Minibinder designs against a Caulobacter nuclear transport factor 2 family protein

The starting design is a helical, 94-residue minibinder set against the strands and loops of a nuclear transport factor 2 family protein from an unclassified Caulobacter. All structures and binding outcomes here are computed, not measured.

Target sequence: MTAEAERSAQQAVLAKAYEAVNAQDLVGVRDTLHPDATWPDTLEGGRLHGREAILAHFEQLFALTRPNIQLIRIVGETDGALDVEVQLLVQDHKGHIWSDTRARLTYRFADSLLSDVIILSGV

Starting binder: MKEKFKKMLKEIKKRLKRFLRREGFDEEEFFEYIDELFDELMEEAEEVDSEEGYDRILDELIERVVEYAKKHKGVNPVELQLFLVFLVIALKNQ

This is the structural model for those sequences.
Amino acid sequence: MTAEAERSAQQAVLAKAYEAVNAQDLVGVRDTLHPDATWPDTLEGGRLHGREAILAHFEQLFALTRPNIQLIRIVGETDGALDVEVQLLVQDHKGHIWSDTRARLTYRFADSLLSDVIILSGV
Amino acid sequence: MKEKFKKMLKEIKKRLKRFLRREGFDEEEFFEYIDELFDELMEEAEEVDSEEGYDRILDELIERVVEYAKKHKGVNPVELQLFLVFLVIALKNQ
């Protein structure tokens, strides 16, 4: 697989992950995650380790919220990583919008699956 | 229920402090600000008798904590905002 084809596959996996999040589709989220992935624990702080812990976290989030994440632009592409700007909207199930936030995220990949994400502090 | 809301505020404050410590942030000035803010929010809650009013207090909580974090180094304001939003929603559903 060429470097260009690998980057295209990484972008496709990220798009699939966002589609799954926006549909609250746990199976879809699972299909995008590397088995050994790590992820921020936005409920307890720190990091989650492993696909199953991440899925349990998403299950809890989807039970409580209707998140929507939209890719605004790809800021940078480096070896094994995508740096992106997104708009992240979080509603409860009654429709109250609790946040609508511009954010920068760095995604890393292993075996063409999502293996890590870092939420960058915005200024 | 005003008493249920006050218990919620106390729980939010406790979990917020735990989150900050777990993220490696342990600045006394921020913790003092949090104590003062939550005392103010408790007073505001005395004047509120509606779910909409309690939601406004929670929106204010999130805004003020996040705005403080933006002005002070060492805390990721985006992670903090997500944490607070999810915590507030989780506690409202109990």
């Amino acid at each position: 697989m060429t470097a260009e084809a690998e980057r295209s596959a990484q972008q496709a996996v990220l798009a699939k992950a966002y589609e799954a999040v926006n549909a609250q589709d746990l199976v879809g989220v699972r299909d995008t995650l590397h088995p050994d992935a790590t992820w921020p624990d936005t409920l307890e702080g720190g990091r989650l380790h492993g696909r199953e812990a991440i899925l349990a976290h998403f299950e809890q989030l989807f039970a409580l919220t209707r998140p929507n994440i939209q890719l605004i632009r790809i800021v940078g592409e480096t070896d094994g990583a995508l740096d992106v700007e997104v708009q992240l909207l979080v509603q409860d199930h009654k429709g109250h919008i609790w946040s609508d936030t511009r954010a920068r995220l760095t995604y890393r990949f292993a075996d063409s699956l999502l293996s890590d994400v870092i939420i960058l502090s915005g200024v | 229920m005003k008493e249920k809301f006050k218990k919620m505020l106390k729980e939010i404050k406790k979990r917020l402090k735990r989150f900050l410590r777990r993220e490696g942030f342990d600045e006394e000035e921020f913790f003092e600000y949090i104590d003062e803010l939550f005392d103010e929010l408790m007073e505001e809650a005395e004047e509120v008798d509606s779910e909409e009013g309690y939601d406004r207090i929670l929106d204010e909580l999130i805004e003020r904590v996040v705005e403080y974090a933006k002005k002070h180094k060492g805390v990721n304001p985006v992670e903090l905002q997500l944490f607070l939003v999810f915590l507030v929603i989780a506690l409202k559903n109990q």

Binder helix 4 supplies most of the interface, running from target Ile119 past Thr42 and Leu43 to Leu64. Together with helix 3, it surrounds target Trp98, while helix 1 meets target Glu44 to Gly46. Mutations are always in the binder. Each design is compared with the reference, the best design so far.

Design 1. Given Asn76→Ser/Val88→Ile, the variant is expected to fall short of the reference in binding. Loop residue 76 shifts its backbone hydrogen bond from target Ile119 to Leu120, and position 88 still rests on target Trp98. Binder Glu51 loses its salt bridge while Arg18 gains one, leaving no clear cause.

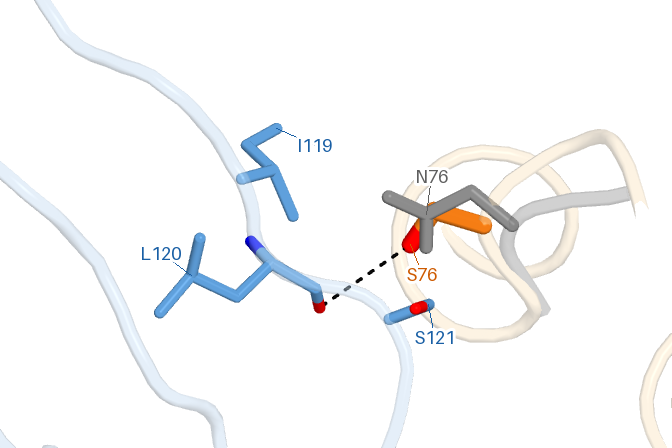
Asn76→Ser beside target Ile119, Leu120 and Ser121, with the old side chain gray, the new one orange and the target blue. Each close-up shows one of several predicted models, with close polar atoms joined by dashes; the text counts only contacts that most of the models share.

Design 2. The Val85→Thr/Phe86→Asn form is predicted to perform on a par with the reference. Thr85 keeps target Val90 and Trp98 and adds a hydrogen bond to Ser99. Asn86 gives up the ring's contacts with target Thr65 and Val90 but hydrogen-bonds to Thr42. Polar bonds may offset the lost packing.

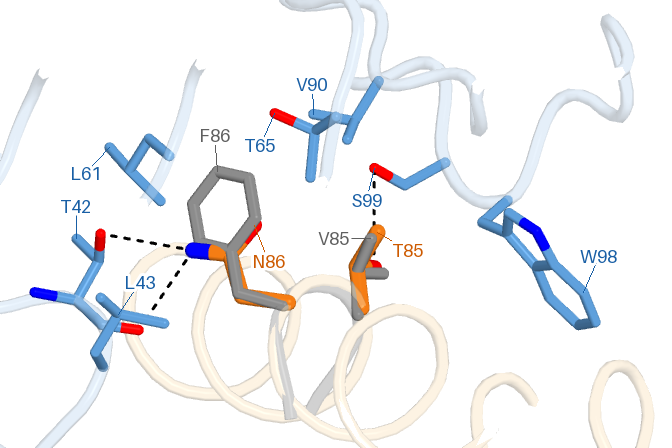
Val85→Thr/Phe86→Asn with target Thr42, Leu43, Leu61, Val90, Trp98 and Ser99.

Design 3. Phe83→Gly/Val85→Asn/Phe86→Gln is modelled as an affinity-reducing change. Gln86 and Asn85 hydrogen-bond to target Thr42 and Ser99, but the three positions lose their packing against target Leu43 and Val90. Too much nonpolar surface may be gone, and glycine could also loosen helix 4.

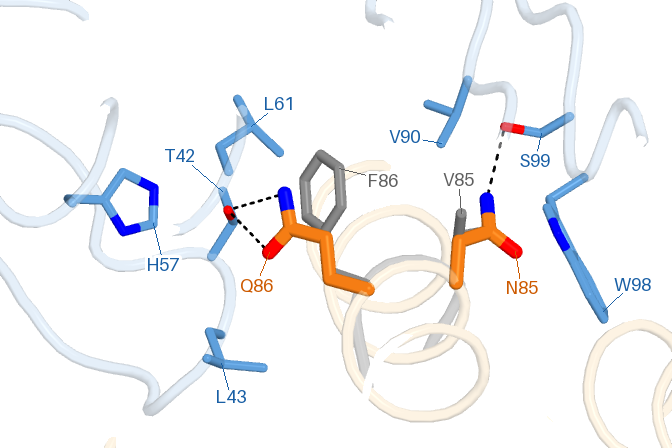
Val85→Asn/Phe86→Gln with target Thr42, Leu43, Leu61, Val90, Trp98 and Ser99.

Design 4. With Asn76→Asp/Leu82→Thr, the predicted association deteriorates sharply. Aspartate lacks asparagine's hydrogen-bond donor, and the bond to the target Ile119 backbone disappears. The smaller Thr82 keeps target Thr42 but no longer reaches Leu88. Either loss could contribute.

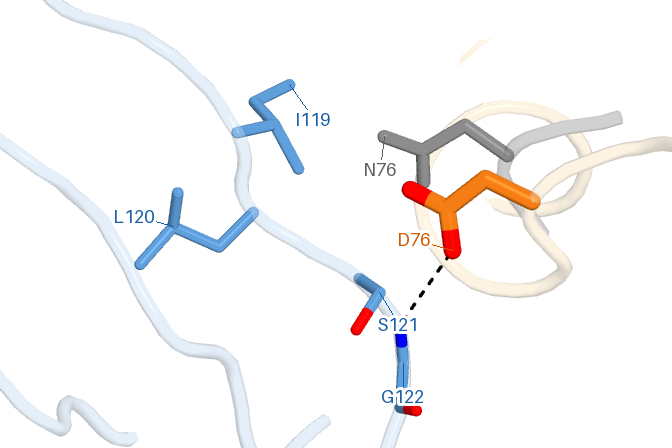
Asn76→Asp beside target Ile119 through Gly122.

Design 5. For Asp59→Leu/Phe83→His/Phe86→Gln, computed binding moves upward. His83 replaces packing on target Leu43 with hydrogen bonds to the Thr42 and Leu43 backbone. Gln86 bonds to target Thr42 while still touching Leu43 and Leu61. Leu59 drops a bond to target His96 but stays on Trp98. The loop's polar groups seem well served, though no single mutation can take the credit. All three carry forward into the new reference.

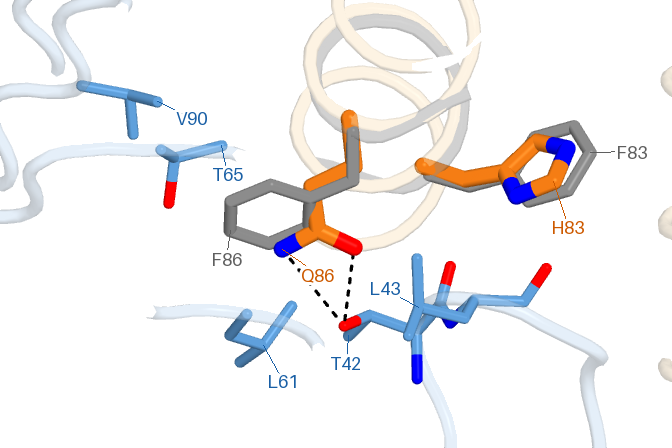
Phe83→His/Phe86→Gln with target Thr42, Leu43, Leu61, Thr65 and Val90.

Design 6. Given Glu23→Leu/Pro77→Val/Gln81→Met, the variant is expected to bind far less well than the reference. Hydrogen bonds from position 23 to the target Gly46 backbone and from 81 to target Thr101 vanish, as does position 77's contact with target Ser121. Met81 lies against target Ser99, but nonpolar side chains cannot replace those bonds.

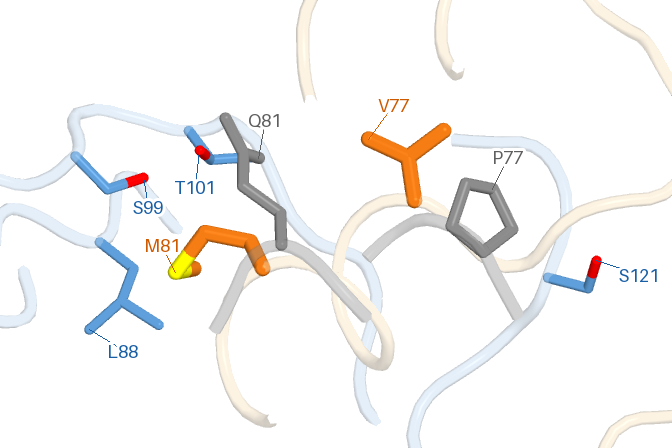
Pro77→Val/Gln81→Met with target Leu88, Ser99, Thr101 and Ser121.

Design 7. The Phe19→Asn/Leu58→Phe/Pro77→Val form is predicted to match the reference. Asn19 only grazes the target loop that phenylalanine covered, Phe58 stays on target Trp98, and Val77 again leaves target Ser121. Tolerance of Val77 here suggests that design 6 suffers more from its other mutations.

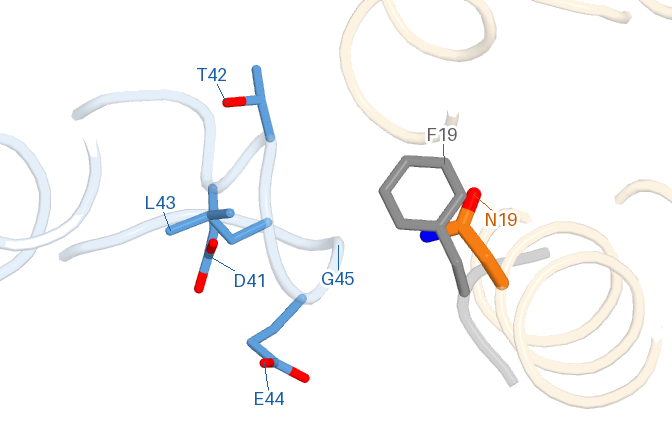
Phe19→Asn beside target Asp41 through Gly45.

Design 8. Arg22→Asn/Leu87→Lys is modelled as affinity-neutral. Asn22 retains the backbone bond to target Glu44 but loses the one to Gly45. Position 87, previously without a steady contact, now touches target Leu43 and forms a salt bridge with Glu44. Gain and loss may cancel.

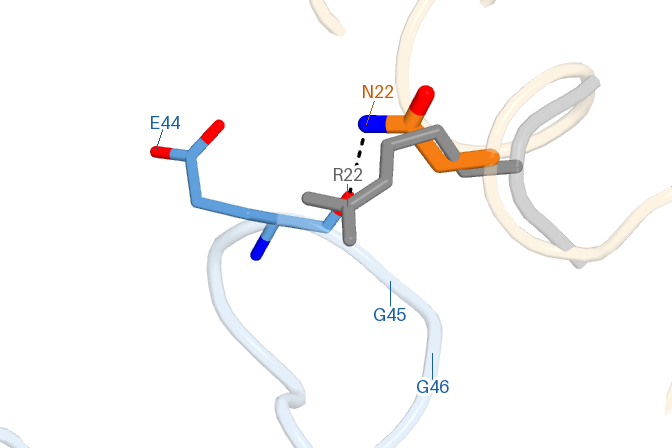
Arg22→Asn beside target Glu44, Gly45 and Gly46.

Design 9. With Arg22→Tyr/Glu51→Asp, the predicted association holds. Tyr22 rests on target Gly45 without arginine's backbone bonds, and the shorter Asp51 loses the salt bridge to target Lys94. Neither interaction appears essential.

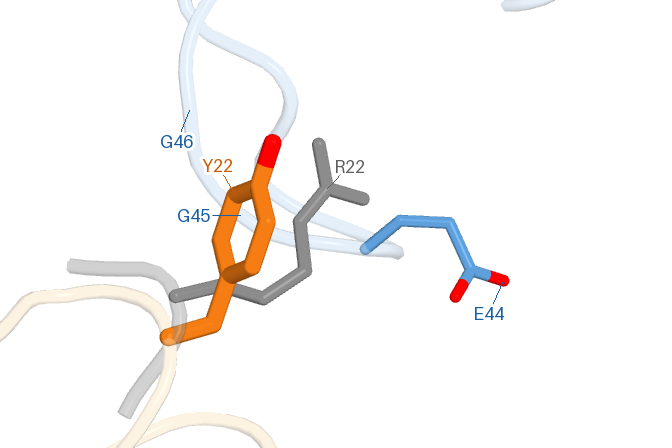
Arg22→Tyr beside target Glu44, Gly45 and Gly46.

Design 10. For Phe19→Val/Asp55→Thr/Asn76→Leu, computed binding moves steeply downward. Val19 loses touch with the target, Thr55 moves from target Trp98 to His96, and Leu76 gives up target Ile119 and Ser121, only brushing Gly122. Since design 7 tolerates losing Phe19, a nonpolar residue at 76 is a plausible culprit, though not isolated.

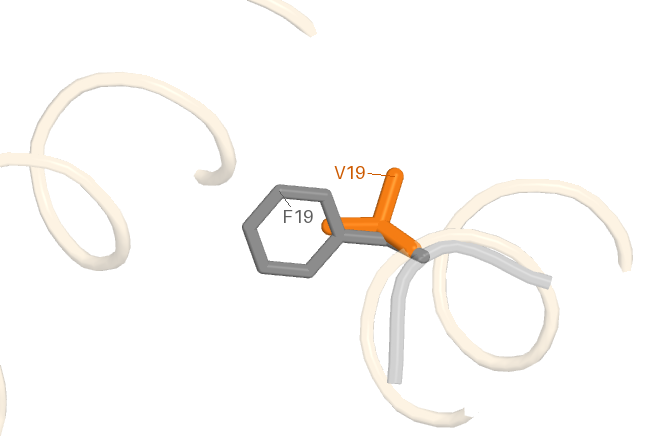
Phe19→Val, with the old binder laid onto the new pose and no target residue close enough to draw.

Design 11. Given Asn76→Asp/His83→Tyr/Asn93→Asp, the variant is expected to fall far short of the reference. Asp76 bonds to the backbone of target Ser121 instead of Ile119. Tyr83 lies on target Leu43 without histidine's backbone bonds, while position 93 remains marginal to target Leu64. Disruption at both 76 and 83 may explain the drop.

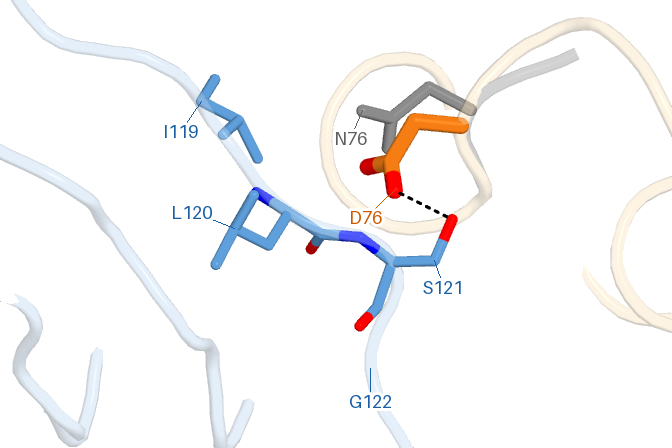
Asn76→Asp beside target Ile119 through Gly122.

Design 12. The Glu79→Leu/Val85→Ala form is predicted to outperform the reference. Ala85 keeps target Val90 and Trp98 with less bulk, Leu79 only skims target Ile119 and Thr42, and binder Gln81 gains a hydrogen bond to target Ser99. Helix 4 may seat better, or benefit from alanine's helical preference, but the contacts do not settle this. Both mutations join the reference.

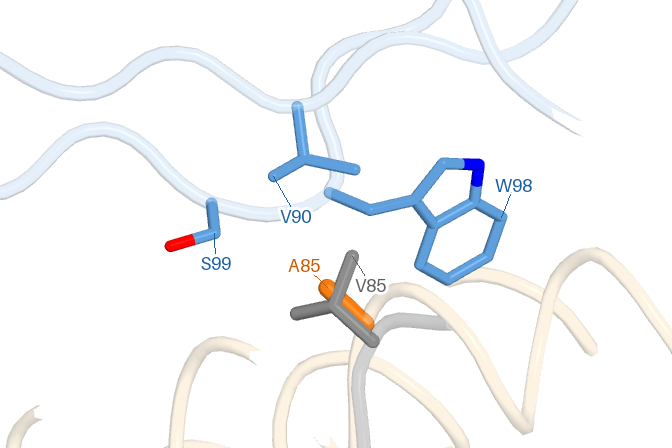
Val85→Ala with target Val90, Trp98 and Ser99.

Design 13. Lys6→Leu/Ala90→Ile is modelled as leaving affinity unchanged. Position 6 makes no steady target contact in either form. Ile90, on helix 4, adds target Leu43 to alanine's contact with Leu64, so there is room for a larger hydrophobic group but no evident reward.

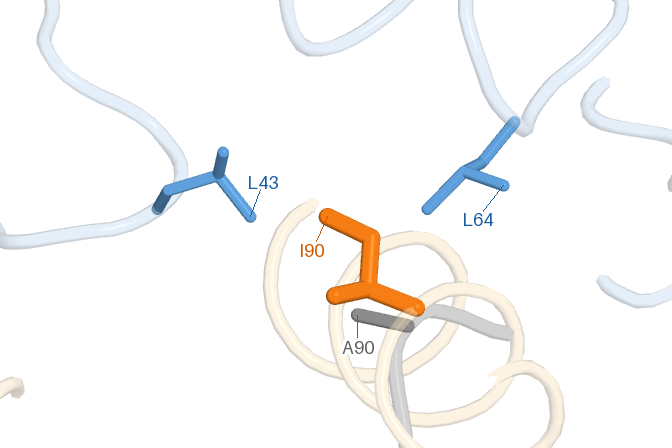
Ala90→Ile with target Leu43 and Leu64.

Design 14. With Gln81→Asn/Leu87→Lys, the predicted association stays level. The shorter Asn81 keeps the hydrogen bond to target Ser99 but loses Thr101. Lys87 bonds to the target Leu43 backbone and pairs with Glu44, perhaps compensating.

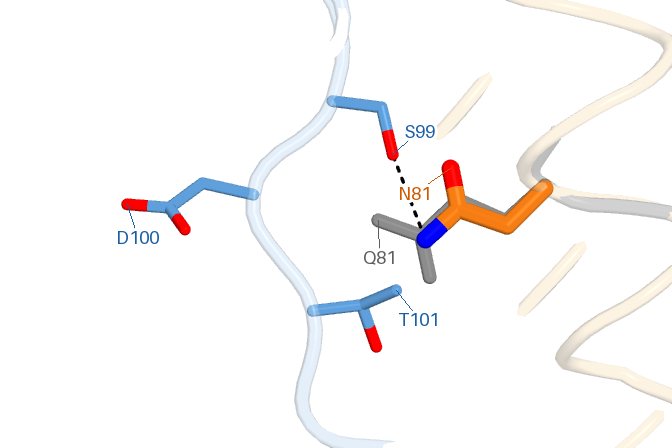
Gln81→Asn beside target Ser99, Asp100 and Thr101.

Design 15. For Leu80→Val/Leu87→Lys/Ala90→Ile, computed binding shows no clear movement. Position 80 stays off the interface, Lys87 again pairs with target Glu44, and Ile90 touches target Leu43 and Leu64. Even together, these added contacts bring no apparent advantage.

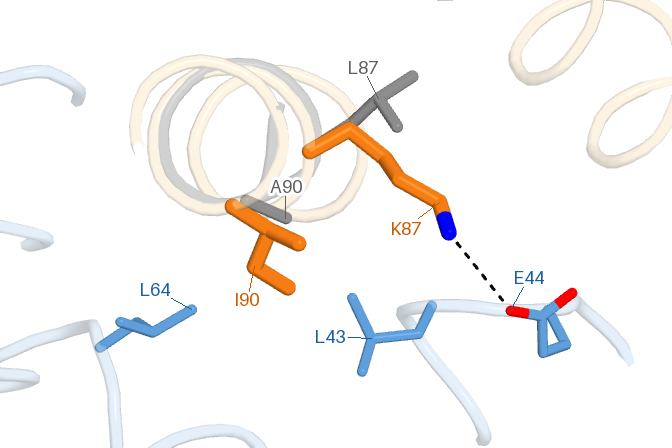
Leu87→Lys/Ala90→Ile with target Leu43, Glu44 and Leu64.

Design 16. Given Glu44→Lys/Leu59→Lys/Asn76→Ser, the variant is expected to equal the reference. Binder position 44, on helix 2, has no steady target contact, and Lys59 still lies on target Trp98, probably through its aliphatic stem. Ser76 only grazes target Ile119 to Ser121, so the hydrogen bond there is not indispensable.

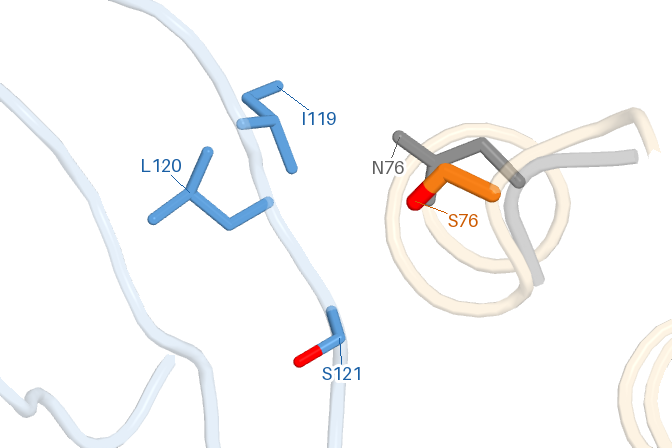
Asn76→Ser beside target Ile119, Leu120 and Ser121.

The best design overall is design 12, carrying Asp59→Leu/Glu79→Leu/Phe83→His/Val85→Ala/Phe86→Gln. It is predicted to bind better than the start, and its interface is modelled with confidence.

Final binder: MKEKFKKMLKEIKKRLKRFLRREGFDEEEFFEYIDELFDELMEEAEEVDSEEGYDRILLELIERVVEYAKKHKGVNPVLLQLHLAQLVIALKNQ

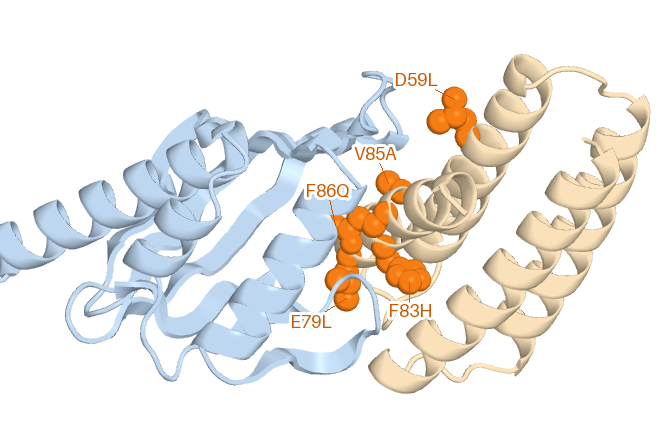
The whole final complex, with the target pale blue, the binder pale orange and side chains that differ from the start as orange spheres.

The predictions favor a binder whose helix 4 combines hydrogen bonding with compact packing. His83 and Gln86 serve the target's Thr42–Leu43 loop, and an amide at 81 serves the Ser99–Thr101 strand. Ala85 fits against target Val90 and Trp98, and binder positions 55, 58, 59, 88, 89 and 92 also cover that tryptophan, mostly with aliphatic side chains or stems. Leu82 meets target Leu88, and Glu23 bonds to the target Gly46 backbone. At 76, a small neutral polar residue is preferred, with asparagine safer than serine.

Because mutations come in groups, the cautions are inferences. Aspartate or leucine at 76 appears only in designs with large predicted losses. Glycine or tyrosine at 83, threonine at 82, and nonpolar residues at both 23 and 81 also accompany losses. Positions 22 and 51 appear forgiving, and neither lysine at 87 nor extra bulk at 90 brings a predicted gain.